# Minibinder substitutions against a polymerase nucleotidyl transferase domain

The target is a polymerase nucleotidyl transferase domain-containing protein from Oceanospirillaceae.

Target sequence: MTEDRLMLTLIEHNRSRIIDACQQFQVQRLSLFGSAATDQFNEQASDIDLLVEFNAQLKPTEYSACYFGLLSHLEVLLDRDIDLLTRSSLKNPYLKASIESTQQVLFDAA

Starting minibinder sequence: SEEEARRVMQIVLDYAMRRARRRGLSPEEARAELRKAFERFEADILALMPREAFERRKRELEARIQ

Backbone model:
């Protein structure tokens, strides 16, 4: 089983629990994107790459609590390291374009 | 406000320490994890406090890891 197929199986098996976590931590949108969206492999970057957008109304402490709460929850749920990127962290236009072209939306509160 | 930023930084520390405990990391490895977590949240923290204050607080928190 390739790593990409294992990752997708893990995500689909836990889909309802991931959705529940998104609702718990005020996520507006959560997307999966492949490690192919980066040019570099390392042990940390090749696990699970997620792009998150939170409720824009969150105050700074609420936002950070939701971010790290979601991150910690998913690390435990999926038993893997997670690279959780926010839209504000996307500075590289090539990375941004690659994510937009490859992402699979897992949750959208809209 | 700088008070909000310090609360955010405490949340980052709490996450890094929980991760370090789960992974059985040495103090040096835990400090590296904390630095990586701060890098993830740097822009958000700098929106709330000056860089000098952020760097000073970061050093204080790293020093507490024993």
């Amino acid at each position: 089983m390739t790593e990409d197929r294992l990752m997708l199986t893990l995500i689909e098996h836990n889909r309802s629990r991931i959705i529940d976590a998104c609702q718990q931590f005020q996520v507006q949108r959560l997307s999966l994107f492949g490690s192919a969206a980066t040019d570099q492999f390392n042990e940390q970057a090749s696990d699970i790459d997620l792009l998150v957008e939170f409720n824009a109304q969150l105050k700074p402490t609420e936002y950070s609590a939701c971010y790290f709460g979601l991150l910690s929850h998913l690390e435990v749920l999926l038993d893997r390291d997670i690279d959780l990127l926010t839209r504000s962290s996307l500075k590289n236009p090539y990375l941004k374009a690659s994510i937009e072209s490859t992402q699979q939306v897992l949750f959208d509160a809209a | 406000s700088e008070e909000e930023a310090r609360r955010v930084m405490q949340i980052v520390l709490d996450y890094a320490m929980r991760r370090a405990r789960r992974r059985g990391l040495s103090p040096e490895e835990a400090r590296a994890e904390l630095r990586k977590a701060f890098e993830r949240f740097e822009a958000d923290i700098l929106a709330l406090m000056p860089r000098e204050a952020f760097e000073r607080r970061k050093r204080e928190l790293e020093a507490r890891i024993q």

All structures and effects described here are computed, and none comes from an experiment.

## Binder side chains around the target's Phe68

The first mutant carries V12I in helix 1 of the binder, and the modelled interface improves. Like the valine before it, Ile12 rests against the target's Phe68. The partner is unchanged, so the extra methylene probably just fills the space beside the ring more snugly. This mutant becomes the baseline.

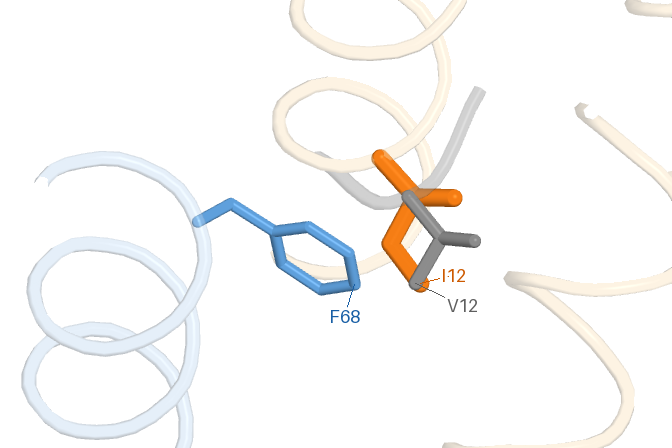
V12I beside the target's Phe68, with the old side chain in gray, the new one in orange and target residues in blue. Only one of the repeated predictions is pictured each time, with dashes for its possible hydrogen bonds; the discussion ignores those that don't recur across predictions.

E4Y/Y15H, both in helix 1, gives a large predicted loss. In the baseline, the binder's Glu4 only grazes the target's Pro60 and Thr61, whereas its Tyr15 lies against Phe68, Leu71, Ser72 and Glu75 and hydrogen-bonds to Glu75. The mutant cannot be placed reliably on the target. A shorter, more polar histidine may be unable to do the tyrosine's job, but the substitutions are not separated.

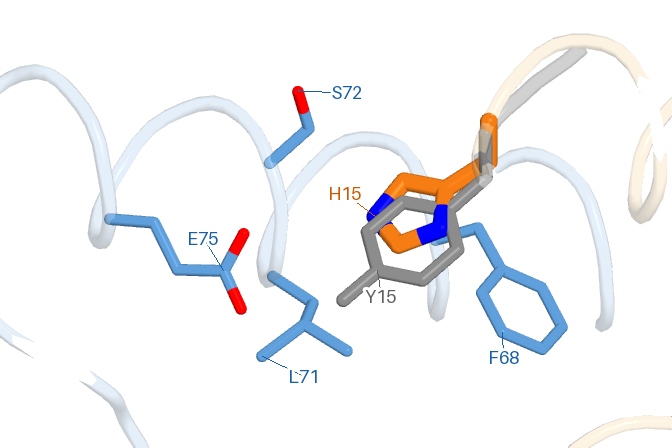
Y15H laid onto the baseline pose, with the target's Phe68, Leu71, Ser72 and Glu75.

With I12A/A37D, one substitution in each of helices 1 and 2, the modelled interface deteriorates sharply. Both positions still touch the target's Phe68, but alanine offers less nonpolar surface and aspartate brings a charge up to the ring, so either could be responsible. The binder's Arg19 also loses its salt bridges to the target's Glu75 and Asp81. New contacts, including a hydrogen bond from binder Asp44 to target Tyr63, do not compensate.

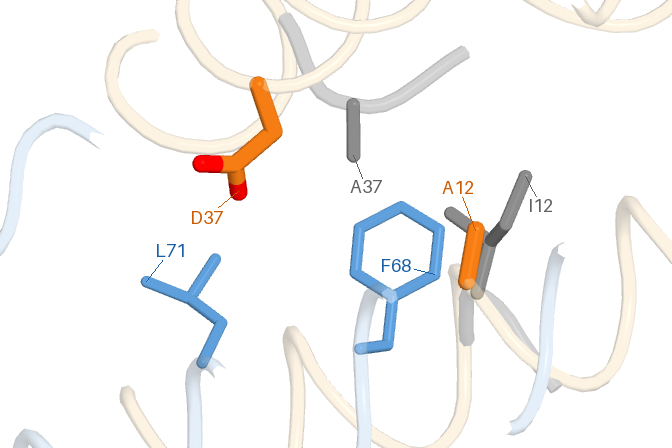
A37D and I12A near the target's Phe68 and Leu71.

## The binder's reach along the target's helical face

V8P/R19K produces a predicted loss. The binder's Val8 sits against the target's Pro60, Thr61 and Ser64, while Pro8 merely brushes Ser64. Binder Arg7 and Leu48 also let go of target Thr61 and Pro60, respectively. At the other end of helix 1, Lys19 keeps the arginine's salt bridges to the target's Glu75 and Asp81. Proline, which lacks the backbone NH that a helix needs, is the likelier culprit, though it is not tested alone.

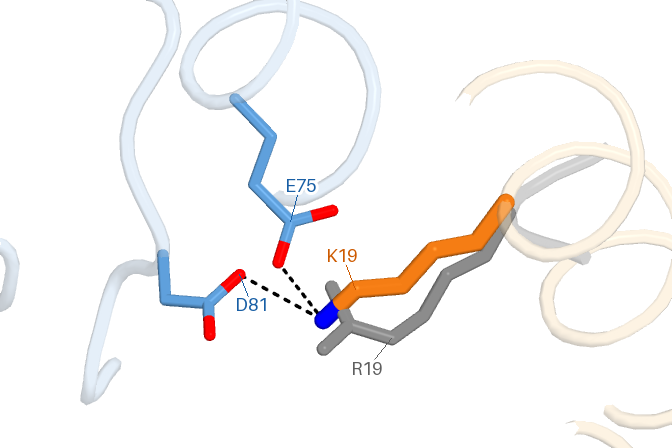
R19K with the target's Glu75 and Asp81.

Y15W makes the modelled interface much worse. The tryptophan still meets the target's Phe68 and Leu71, but the contact with Ser72 and the hydrogen bond to Glu75 are gone. A new hydrogen bond from binder Arg40 to target Thr86 does not offset this. An aromatic ring alone seems insufficient here: tyrosine covers the nonpolar residues and also holds a hydroxyl within reach of the carboxylate.

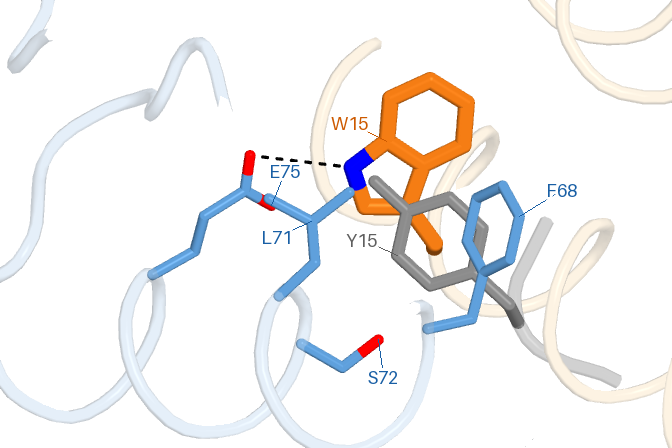
Y15W among the target's Phe68, Leu71, Ser72 and Glu75.

A large predicted loss follows R40E in helix 2. The binder's Arg40 lies along the target's Tyr67 and hydrogen-bonds to it, whereas Glu40 finds no lasting partner. Helix 1 loosens too, giving up contacts from Arg7, Val8 and Tyr15 to the target's Thr61, Pro60 and Ser72, respectively. Glutamate is shorter and cannot donate hydrogen bonds as arginine does, and its charge may be unwelcome near the target's Asp83.

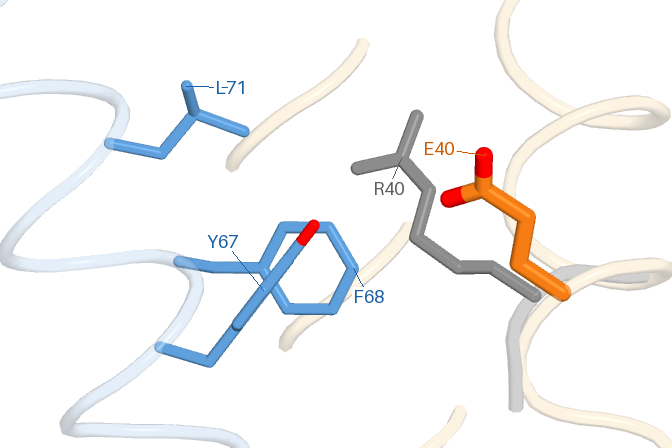
R40E with the target's Tyr67, Phe68 and Leu71.

A37R, also in helix 2, brings a predicted gain. The binder's Ala37 sits against the target's Phe68, while Arg37 makes only glancing contact with Tyr67, Phe68, Leu71 and Glu75. Binder Phe41 even loses touch with target Tyr63 and Ser64. The contacts do not explain the gain, although a positive charge may suit the acidic surroundings. The baseline now carries V12I/A37R.

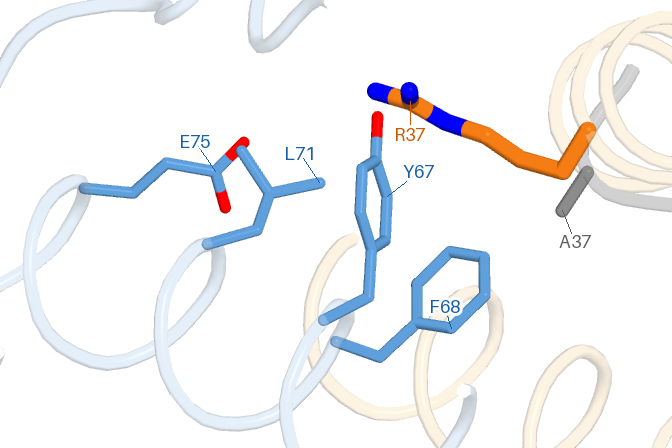
A37R beside the target's Tyr67, Phe68, Leu71 and Glu75.

## The two ends of the binder's helix 1

The modelled interface deteriorates with R19N. The binder's Arg19 forms salt bridges with the target's Glu75 and Asp81, but the short, neutral asparagine hardly reaches Glu75. Binder Arg22 picks up a bridge to Asp81 while losing its contact with the target's Val76. That rearrangement is apparently no replacement for a long, positive side chain at position 19.

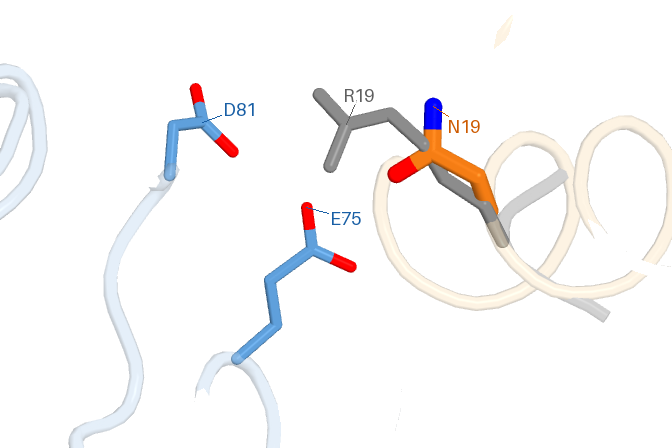
R19N with the target's Glu75 and Asp81.

E4Q results in a predicted loss. Glutamate and glutamine alike only skim the target's Pro60 and Thr61, so the contacts offer no explanation. A negative charge near the start of a helix often stabilizes it, and removing that charge is one possible cause.

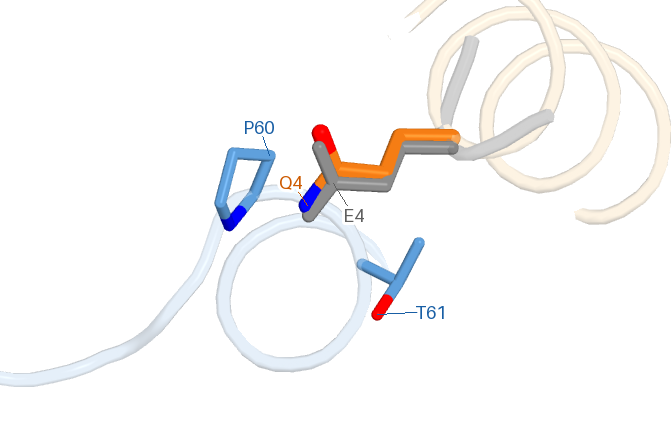
E4Q near the target's Pro60 and Thr61.

For Y15N/R23L, the predicted loss is large. No reliable bound arrangement emerges, so only the old contacts can be read. Asparagine lacks the ring that the binder's Tyr15 sets against the target's Phe68 and Leu71, and leucine cannot replace the salt bridge from binder Arg23 to target Asp81. Either change, or both, could account for the result.

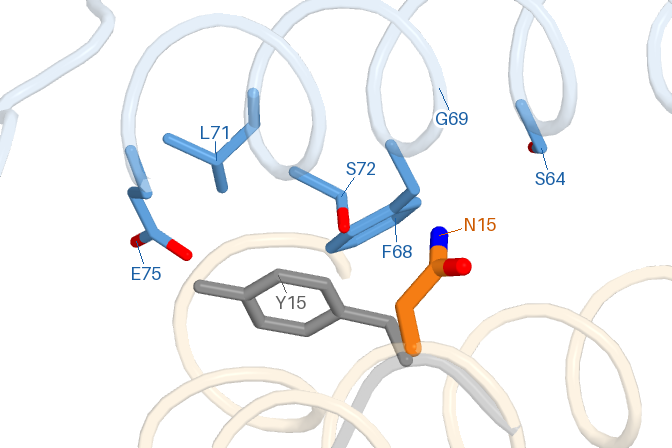
Y15N superimposed on the baseline pose, with the target's Ser64, Phe68, Gly69, Leu71, Ser72 and Glu75.

## The target's Pro60 to Phe68 stretch and its acidic edge

R7L/L48V causes the modelled interface to deteriorate badly. In helix 1, Leu7 touches the target's Thr61 just as arginine does. In helix 2, Leu48 rests on the target's Pro60, but the shorter valine has no stable contact. Further along, binder Ile11 and Tyr15 lose their packing against target Phe68 and Glu75, respectively, and the baseline's salt bridge from binder Arg40 to target Asp83 disappears. Lost reach at position 48 is a plausible cause, without clearing R7L.

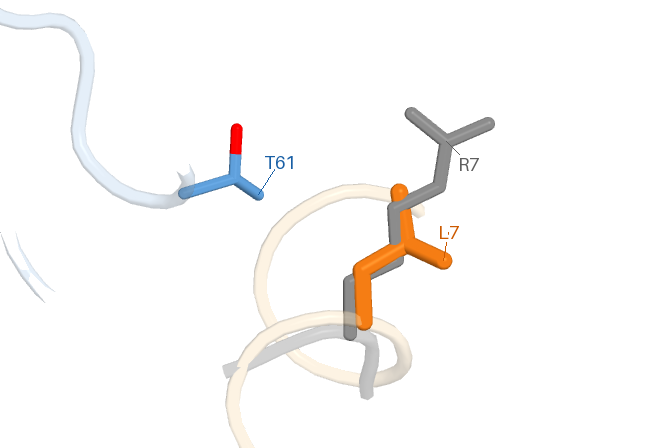
R7L next to the target's Thr61.

Combining I11E and R22K in helix 1 leads to a heavy predicted loss. The mutant's position on the target is too uncertain to read contacts from. In the baseline, the binder's Ile11 nestles against the target's Ser64, Ala65 and Phe68, where a carboxylate would probably be costly to bury. Binder Arg22 forms a salt bridge with the target's Glu75 and leans on Val76, contacts that lysine might not preserve.

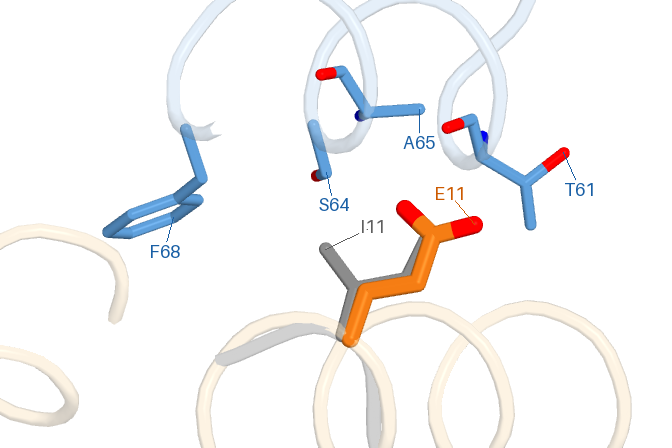
I11E laid onto the baseline pose, with the target's Thr61, Ser64, Ala65 and Phe68.

R22K on its own gives a large predicted loss. Lys22 makes no salt bridge to the target's Glu75 and only grazes Val76. The charge is the same, which suggests that arginine's longer reach and broad guanidinium group matter here. Since this substitution is so costly alone, the previous result cannot be pinned on I11E.

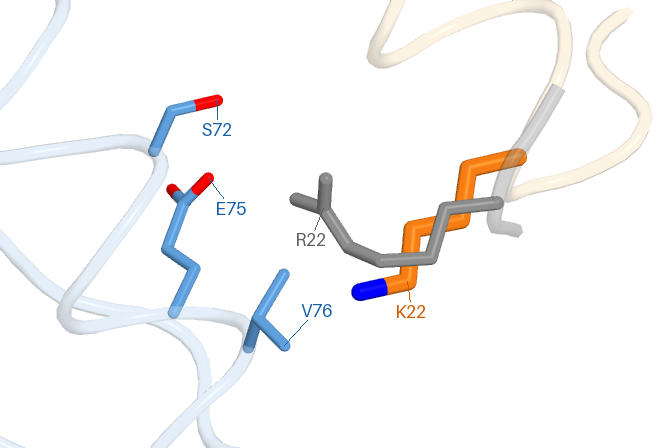
R22K near the target's Ser72, Glu75 and Val76.

Under I12M/R23D, the modelled interface deteriorates severely, and no dependable pose is found. Methionine is nonpolar but more flexible than the binder's Ile12, which sits on the target's Phe68. Aspartate replaces Arg23, the partner of the target's Asp81, with a like charge. Repulsion is an appealing explanation, but the pair leaves the role of methionine open.

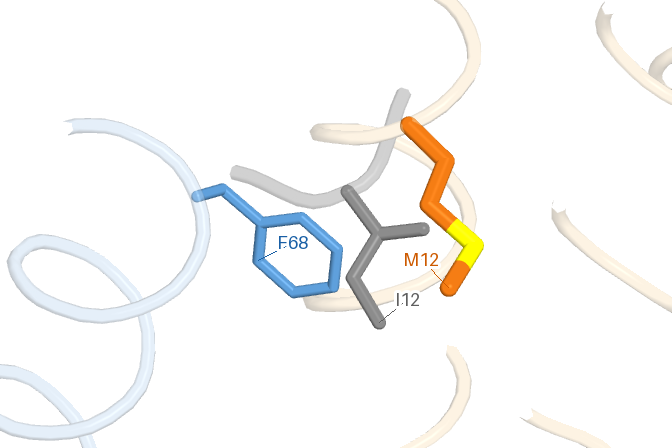
I12M beside the target's Phe68.

V8I leaves the modelled interface essentially unchanged. Isoleucine touches the target's Pro60, Thr61 and Ser64, as valine does. Binder Arg18 gains a hydrogen bond to target Ser72, while binder Arg7 and Arg40 lose their contact with Thr61 and salt bridge to Asp83, respectively. The site seems to accept an extra methylene without rewarding it, and the baseline keeps Val8.

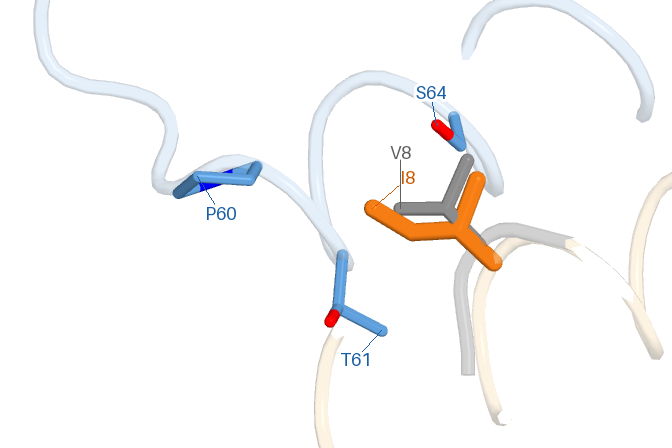
V8I against the target's Pro60, Thr61 and Ser64.

## The binder's helix 2 and the target's aromatic residues

With R37F/D44M, the modelled interface improves. Where the binder's Arg37 makes only light contact, Phe37 settles against the target's Tyr67, Phe68 and Leu71. Binder Asp44 scarcely reaches the target's Tyr63, but Met44 lies against both Tyr63 and Pro60. Binder Phe41 regains target Tyr63 and Ser64, and binder Arg18 hydrogen-bonds to target Ser72. Nonpolar side chains probably match this ring-rich surface better than charged ones, though the credit cannot be divided between the substitutions. Both are kept.

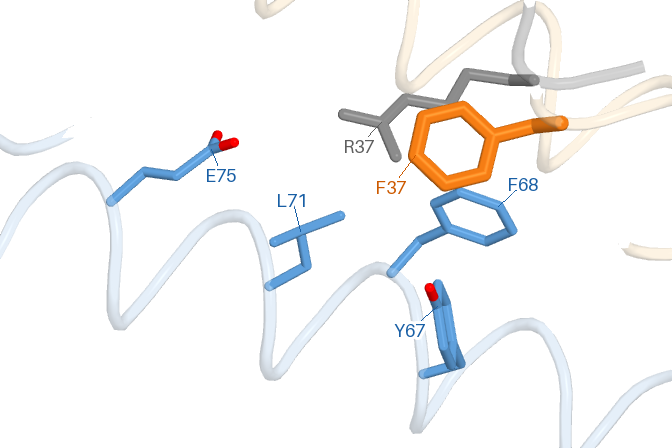
R37F with the target's Tyr67, Phe68, Leu71 and Glu75.

## The resulting interface

The best design overall carries V12I/A37F/D44M. Its modelled interface is greatly improved over the start, and its pose is predicted with confidence.

Final sequence: SEEEARRVMQIILDYAMRRARRRGLSPEEARAELRKFFERFEAMILALMPREAFERRKRELEARIQ

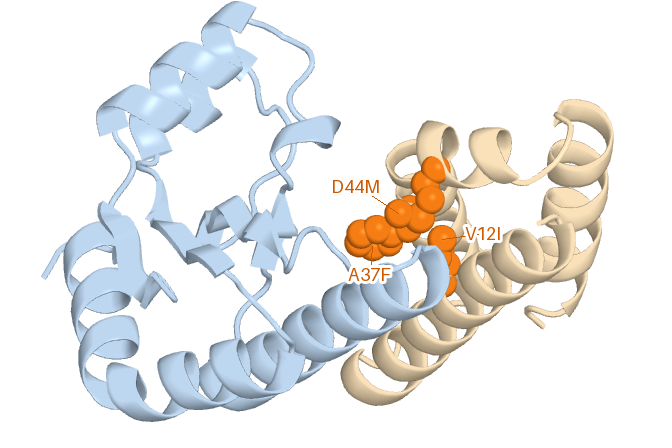
The whole final complex, with the target in pale blue, the binder in pale orange and the side chains that differ from the start as orange spheres.

The predictions favor a binder that covers the target's helical face from Pro60 to Leu71 with nonpolar side chains. Around the target's Phe68, the binder supplies Ile11, Ile12, Phe37 and Phe41, with isoleucine preferred over valine at 12. Toward the target's Pro60 and Tyr63, it supplies valine or isoleucine at 8, Met44 and Leu48. Phe37 and Met44 are supported only as a pair, and Ile11, Phe41 and Leu48 mainly by their contacts. Binder position 15 favors tyrosine, which joins this nonpolar cover to a hydrogen bond with the target's Glu75.

At the acidic edge, the predictions favor long, positive binder side chains: Arg19 toward the target's Glu75 and Asp81, Arg22 toward Glu75, Arg23 toward Asp81, and Arg40 toward Tyr67 or Asp83. Position 23 is changed only in pairs, so its case is less certain.

The single substitutions that the predictions argue against are tryptophan at 15, asparagine at 19, lysine at 22, glutamate at 40 and, for unclear reasons, glutamine at 4. More tentatively, the paired mutants suggest avoiding proline within helix 1, shortened nonpolar side chains, and acidic residues facing the target's Phe68 or Asp81.